Our target is the FeoA-like domain of a bacterial protein associated with ferrous iron transport. The site spans its N-terminus, a nearby helix and adjoining strands and loops.

Target sequence: MIPLSMVEKGKKVKVLRFRGGKGLEARLQNLGIMQGAVLTVINNSGGPVIVSRDNSRIVLGKGISHKVIVEYI

Starting antibody Fv: VH: QVQLVQSGAEVKKPGSSVKVSCKASGGNFSESIFSWVRQAPGQGLEWMGGIILDFRIINYAQKFQGRVTITADESTSTAYMELSSLRSEDTAVYYCARLEFLYYTIKEIWGQGTMVTVSS VL: DIQMTQSPSTLSASVGDRVTITCRASRDIKPTLAWYQQKPGKAPKLLIYLASRLQSGVPSRFSGSGSGTEFTLTISSLQPDDFATYYCQQTDSNGISTFGGGTKVEIK

Predicted complex (target, then binder):
Amino acid sequence: MIPLSMVEKGKKVKVLRFRGGKGLEARLQNLGIMQGAVLTVINNSGGPVIVSRDNSRIVLGKGISHKVIVEYI
Amino acid sequence: QVQLVQSGAEVKKPGSSVKVSCKASGGNFSESIFSWVRQAPGQGLEWMGGIILDFRIINYAQKFQGRVTITADESTSTAYMELSSLRSEDTAVYYCARLEFLYYTIKEIWGQGTMVTVSS
Amino acid sequence: DIQMTQSPSTLSASVGDRVTITCRASRDIKPTLAWYQQKPGKAPKLLIYLASRLQSGVPSRFSGSGSGTEFTLTISSLQPDDFATYYCQQTDSNGISTFGGGTKVEIK
Repeated sequence: MIPLSMVEKGKKVKVLRFRGGKGLEARLQNLGIMQGAVLTVINNSGGPVIVSRDNSRIVLGKGISHKVIVEYI
Repeated sequence: QVQLVQSGAEVKKPGSSVKVSCKASGGNFSESIFSWVRQAPGQGLEWMGGIILDFRIINYAQKFQGRVTITADESTSTAYMELSSLRSEDTAVYYCARLEFLYYTIKEIWGQGTMVTVSS
Repeated sequence: DIQMTQSPSTLSASVGDRVTITCRASRDIKPTLAWYQQKPGKAPKLLIYLASRLQSGVPSRFSGSGSGTEFTLTISSLQPDDFATYYCQQTDSNGISTFGGGTKVEIK
């Protein structure tokens, strides 16, 4: 398990857990980023992380992406 | 600034247990992953188990399942490993290691090691 | 479950040599693989994490590569400080780790 902020471009991951408060978790869930969600990292060059879930792109700041804990698929 | 200090060397009889402590200073104890790794004299590294504190996940290597217990005490910032039913083959240096994820890198530190000698 | 087979077990080399150490997994693994250096009487030191990422403070002559079942550590130009034993470590999705058997790099 690793933070989403560390996942390189082109990799697929499954969301496992979140660090941070319930407010952050609720915001992420409203974007479709919930436990079990499959994300593809579109870009991660040191700033915001861009992920794709199905046909939607989601931009996550570095601090938020560090709190999303994932595993490679 | 971030340190891991392990308990001192121990000499044990076969059939007994040993509990090695690993006191952490600095960093965020609750967001750390602690691992226990041993090395018998002249041998390679052997992962025994680990604990992911803020998720309360404990994992053991299959070889040690049933003999090893890993715990942590947040109030003292100390991780513990207890190995029971000791045999002479358990003679080794026992290390703790602490992993933290930072934004672009990881921080990993190791304790100094604890020698456990099992002899009659 | 996952077994890591590391080769060679011992390697004799001269300063300036290019050194390659290989780890093979018993099945396809994710790139959660690390490389460590250990000198006698000391704790292991992390060199490479996530298969190819250089740890802070580690010289750029060290590099890691690989995917699936085969992973390599390369030292592009061996230095006197590099005579040591090297280990790979794989961590699976459940958080279970396995070390390779080690490669001792000795002076020729």

The structures and binding effects here are all model predictions, and none is an experimental finding. Numbering runs sequentially along each chain. H: and L: mark the binder's heavy and light chains, and unprefixed residues belong to the target.

At the start, CDR-H2 faces M1, R17 and R19, while CDR-H3 reaches from I2, P3 and M6 to K62 and H66. The light chain meets E8 and Y72.

## Variant 1

Should the binder carry H:I52T/L:R53Q, its predicted affinity will fall. In CDR-H2, threonine keeps the isoleucine's contact with M1. In CDR-L2, glutamine gives up the arginine's salt bridge to E8 and hydrogen bond to the M6 backbone, probably the costlier change.

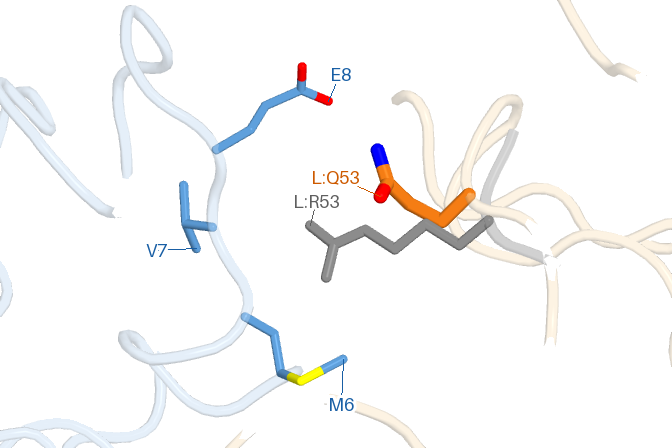
L:R53Q beside M6, V7 and E8, with the old side chain gray, the new one orange and target residues blue. These views use one predicted model apiece and draw its polar contacts as dashes; a bond that most other predictions lack is treated as absent in the text.

## Variant 2

Variant H:Y103R/L:Y49Q is predicted to be strongly affinity-lowering. The CDR-H3 tyrosine lay against K62, G63 and H66, while framework L:Y49 only grazed M6. Arginine beside K62 could be repelled, but the model finds no reliable binding arrangement to inspect.

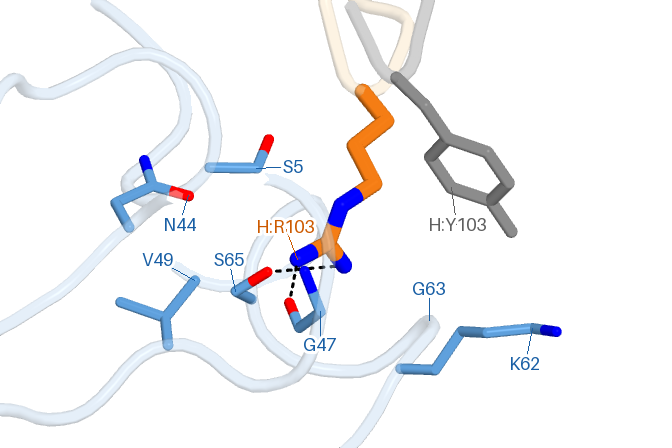
H:Y103R with S5, N44, G47, V49, K62, G63 and S65.

## Variant 3

Compared with the running best, H:F55L/H:F101M produces about equivalent predicted binding. H:F55 touched M1, R17, R19 and I69, and leucine retains only R19. At H:101, flexible, nonpolar methionine reproduces phenylalanine's packing on I2, P3 and M6 and its backbone hydrogen bond to H66. We keep the starting design.

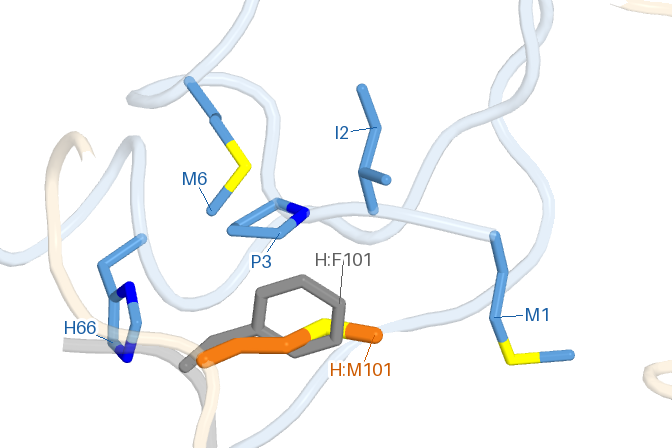
H:F101M among M1, I2, P3, M6 and H66.

## Variant 4

With H:F55D/L:P31M, affinity is expected to hold roughly steady. Aspartate trades the ring's broad packing for a salt bridge to R17, and H:E31 gains one to R19, so charge pairing may compensate. In CDR-L1, methionine keeps proline's Y72 contact and adds K11. Neither mutation is retained.

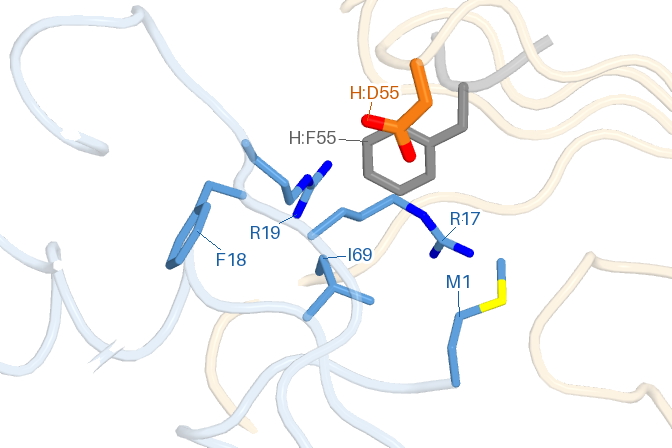
H:F55D near M1, R17, F18, R19 and I69.

## Variant 5

The model marks L:K30R/L:Y49G as affinity-lowering. In CDR-L1, lysine rested on Y72 and I73; arginine hydrogen-bonds to the Y72 backbone but leaves I73. Glycine loses the faint M6 contact, and the L:R53 salt bridge to E8 disappears, perhaps because the tyrosine supported that loop.

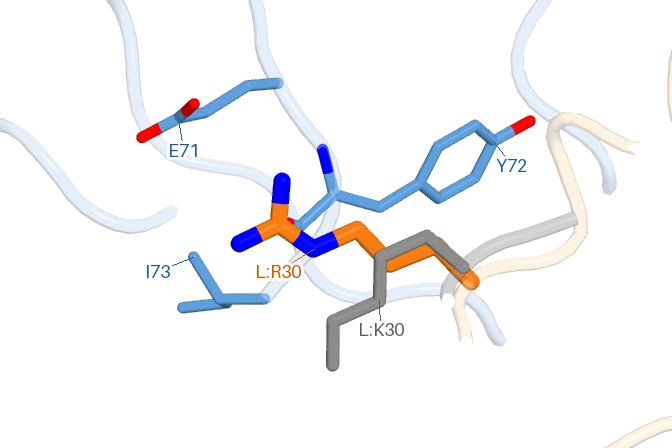
L:K30R beside E71, Y72 and I73.

## Variant 6

Against the running best, H:F101N/H:L102F produces much looser predicted binding. No dependable complex emerges. Polar asparagine seems a poor replacement for a ring against I2, P3 and M6, though added bulk at H:102, which only brushed M6 and H66, could also interfere.

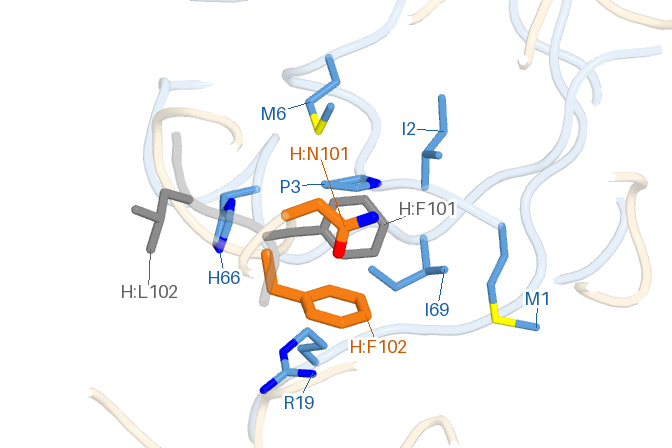
H:F101N/H:L102F with M1, I2, P3, M6, R19, H66 and I69.

## Variant 7

Should the binder carry H:Y103N/H:I106T, its predicted affinity will fall sharply. The model cannot place this variant confidently. Both mutations shrink CDR-H3 side chains, plausibly costing the tyrosine's packing on K62, G63 and H66 and the isoleucine's cover of M6.

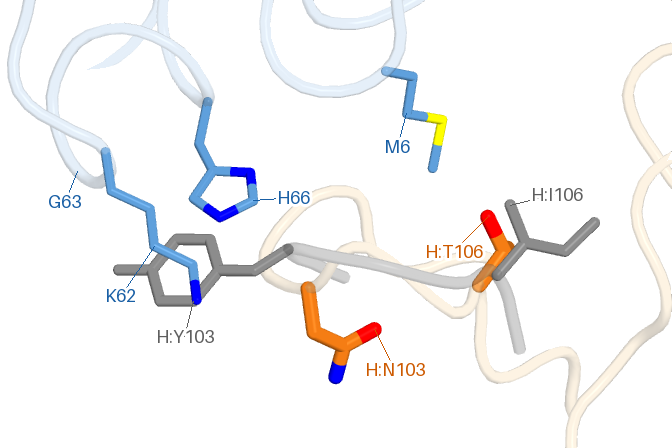
H:Y103N/H:I106T with M6, K62, G63 and H66.

## Variant 8

Variant H:L102A/H:Y103Q is predicted to be affinity-lowering. Alanine loses a marginal M6 contact, and glutamine only skims K62, G63 and H66. In this setting, the amide appears to cover the surface less well than the ring.

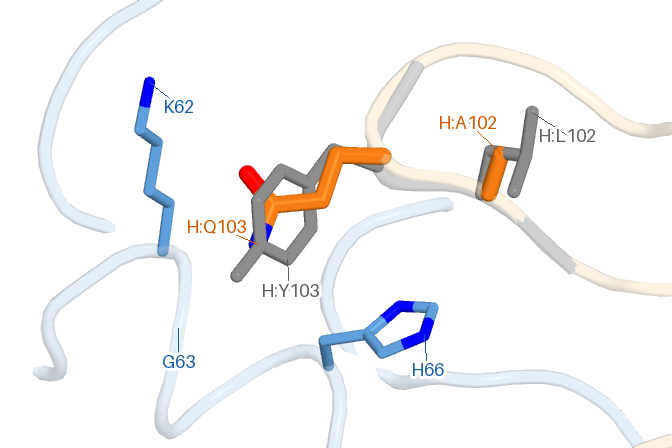
H:L102A/H:Y103Q near K62, G63 and H66.

## Variant 9

Compared with the running best, H:D54E/L:G95Y produces tighter predicted binding. The longer acid in CDR-H2 keeps the salt bridge to R19 and now packs against it too, while H:E31 also pairs with that arginine. In CDR-L3, where glycine made no lasting contact, tyrosine rests on M1 and hydrogen-bonds to its backbone. Either could help, and both go forward.

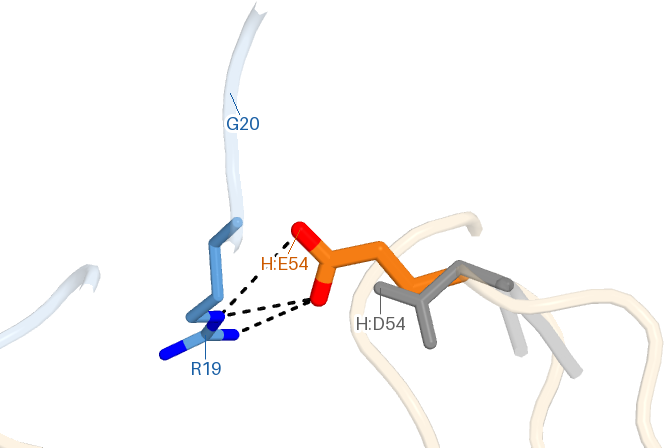
H:D54E beside R19 and G20.

## Variant 10

With H:F55L/L:Y95L, predicted affinity stays about level. H:L55 keeps M1 and R17 but releases F18 and I69, while H:I57 picks up M1 and R17. L:L95 packs on M1 without the hydrogen bond, suggesting that nonpolar contact can suffice. Variant 9 remains the running best.

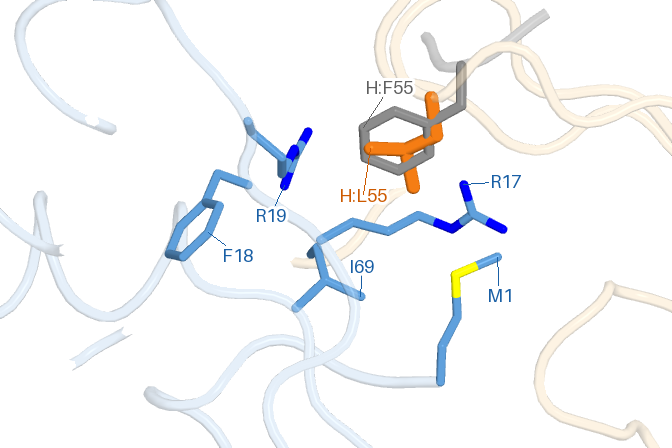
H:F55L with M1, R17, F18, R19 and I69.

## Variant 11

The model classes H:L102Y/L:K30D as affinity-lowering. Like leucine, tyrosine hardly reaches M6 and H66. Lysine lightly touched E71, Y72 and I73, whereas aspartate only grazes Y72 and may be repelled by E71. Elsewhere, CDR-H2 loses packing on M1 and F18.

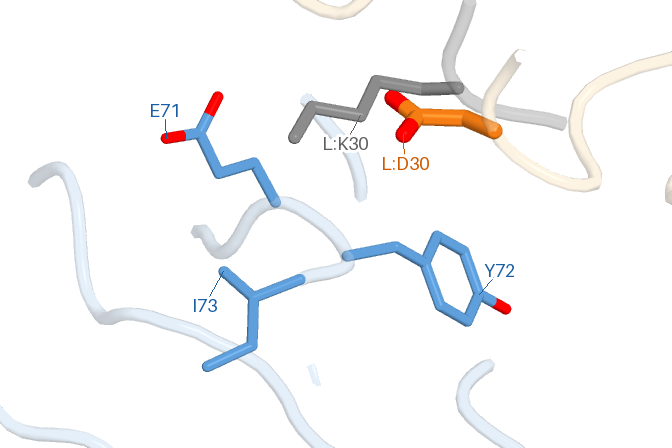
L:K30D near E71, Y72 and I73.

## Variant 12

Relative to the running best, H:N28S/L:T32N produces tighter predicted binding. H:28, in CDR-H1, has no steady contact before or after, and L:N32 adds just a light touch on Y72. Elsewhere, H:I57 packs on R17 and L:K30 on I73, while L:Y95 loses its hydrogen bond. The contacts offer no clear explanation. Both mutations are kept.

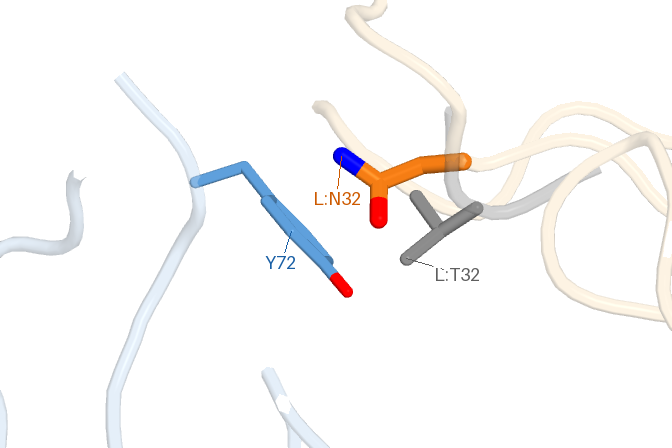
L:T32N beside Y72.

## Variant 13

Should the binder carry L:Y49I/L:T91S, its predicted affinity will rise. Isoleucine grazes M6 as tyrosine did, and L:91 in CDR-L3 stays out of steady contact. The benefit may be indirect: H:Y103 gains packing on S5 and a hydrogen bond to S65, and L:S93 bonds backbone to backbone with M1, although some heavy-chain packing is lost. This becomes the running best.

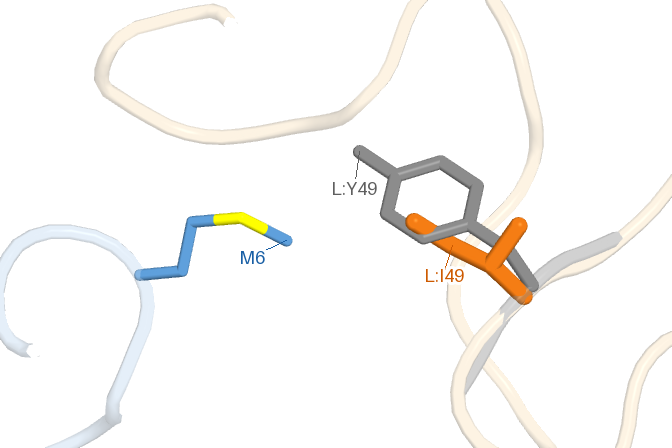
L:Y49I beside M6.

## Variant 14

Variant H:E54Q/H:F101G is predicted to be strongly affinity-lowering. It yields no trustworthy complex. Glutamine removes the charge that paired with R19, and glycine removes the ring lying on M1, I2 and P3. We cannot separate their effects.

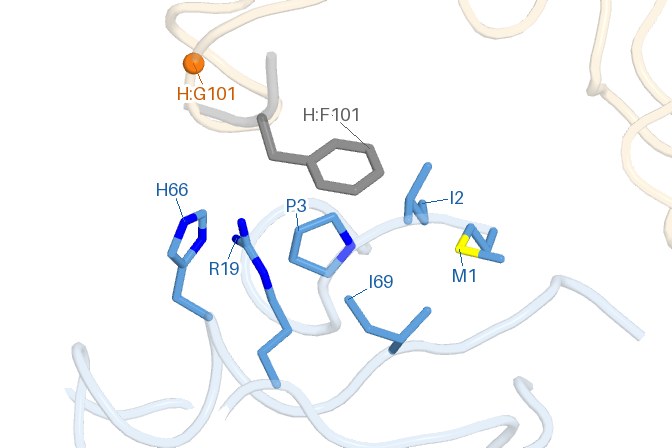
H:F101G laid onto the earlier design's pose, with M1, I2, P3, R19, H66 and I69.

## Variant 15

Compared with the running best, H:F101Y/L:Y95P produces much looser predicted binding. H:Y101 keeps I2 and P3, exchanging packing on M1 for a hydrogen bond to its backbone. Proline abandons both of L:Y95's interactions with M1 and may distort CDR-L3. H:Y103 also loses its S65 bond, so the hydroxyl at H:101 need not be the cause.

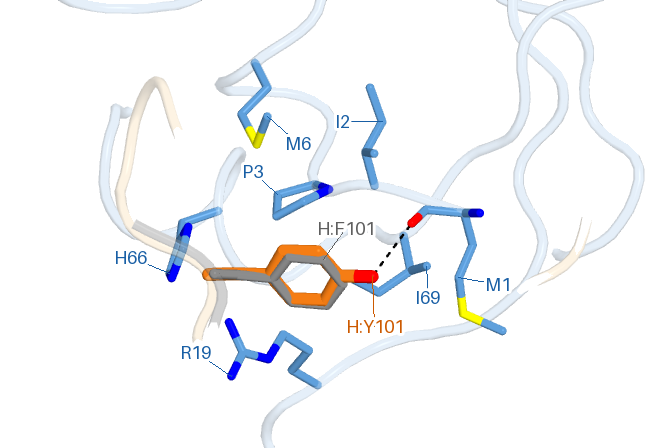
H:F101Y among M1, I2, P3, M6, R19, H66 and I69.

## Variant 16

With H:I57V/L:S93G, affinity is expected to fall. Valine brushes R17 just as isoleucine did. Glycine loses serine's packing and hydrogen bond with E71, along with the backbone bond to M1. That points toward L:S93, whose hydroxyl suits the acidic E71.

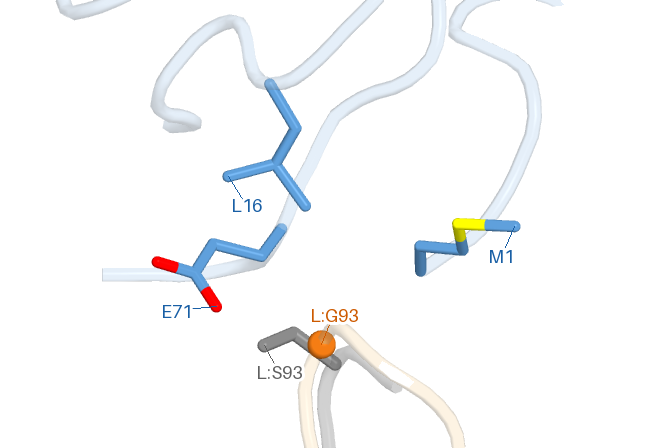
L:S93G near M1, L16 and E71.

## Variant 17

The model marks H:E54Y/H:F101L as strongly affinity-lowering. Tyrosine packs on R19 but cannot form the salt bridge. Leucine keeps P3 and gains a backbone hydrogen bond to H66, yet leaves M1 and I2, and L:S93 loses its bond to M1. Lost charge and thinner N-terminal packing may both contribute.

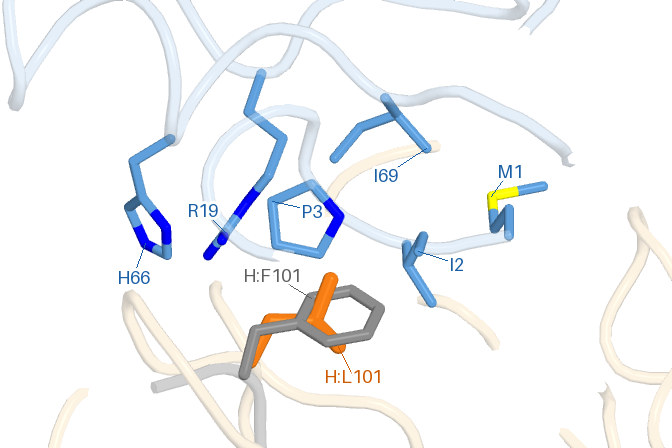
H:F101L with M1, I2, P3, R19, H66 and I69.

## Variant 18

Against the running best, H:F101W/H:Y103Q produces roughly equivalent predicted binding. Tryptophan keeps M1 and P3 and trades I2 for R19 and I69. Glutamine retains the backbone bond to S5 and packing on K62, and bonds to the K62 backbone, but gives up S65 and H66. The larger ring may offset those losses. Neither mutation is adopted.

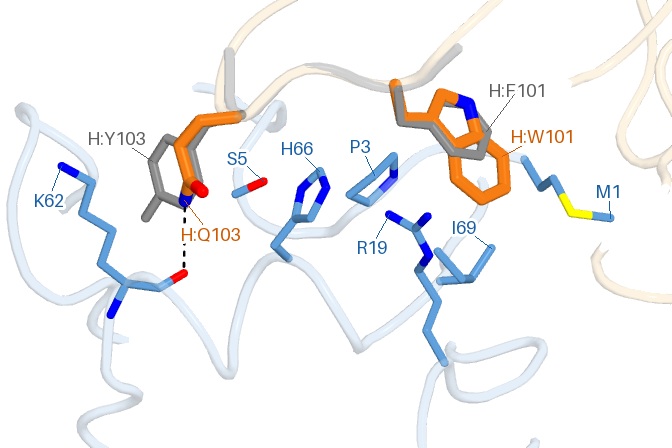
H:F101W/H:Y103Q with M1, P3, S5, R19, K62, H66 and I69.

## What this target wants

The best design overall is variant 13, carrying H:N28S/H:D54E/L:T32N/L:Y49I/L:T91S/L:G95Y. It is predicted to bind far better than the starting design, and its interface is modelled with confidence.

Final sequence: VH: QVQLVQSGAEVKKPGSSVKVSCKASGGSFSESIFSWVRQAPGQGLEWMGGIILEFRIINYAQKFQGRVTITADESTSTAYMELSSLRSEDTAVYYCARLEFLYYTIKEIWGQGTMVTVSS VL: DIQMTQSPSTLSASVGDRVTITCRASRDIKPNLAWYQQKPGKAPKLLIILASRLQSGVPSRFSGSGSGTEFTLTISSLQPDDFATYYCQQSDSNYISTFGGGTKVEIK

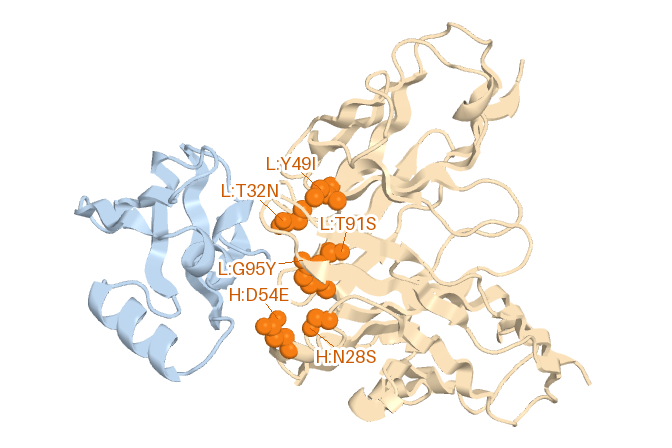
The final complex, with the target pale blue, the binder pale orange and side chains that differ from the start as orange spheres.

The predictions favor generous nonpolar cover of the target's N-terminus: phenylalanine at H:101, with methionine or tryptophan tolerated in the pairings tried, tyrosine or leucine at L:95, and H:I106 against M6. They favor tyrosine at H:103, spanning S5, K62, S65 and H66, while its neighbor H:Y104 bonds to the G46 backbone.

Around that core, they favor complementary polar groups: glutamates at H:31 and H:54 for R19, arginine at L:53 for E8, and serine at L:93 for E71 and the M1 backbone. Lysine remains preferred at L:30, beside Y72 and I73. H:55 is more forgiving, accepting leucine or aspartate, and positions with little contact, such as L:32, L:49 and L:91, may help indirectly.

Since every mutation came with a partner, the cautions are inferences. The predictions argue against small residues at H:101, arginine or asparagine at H:103, proline at L:95, glycine at L:93, and removing the charge at H:54 or L:53.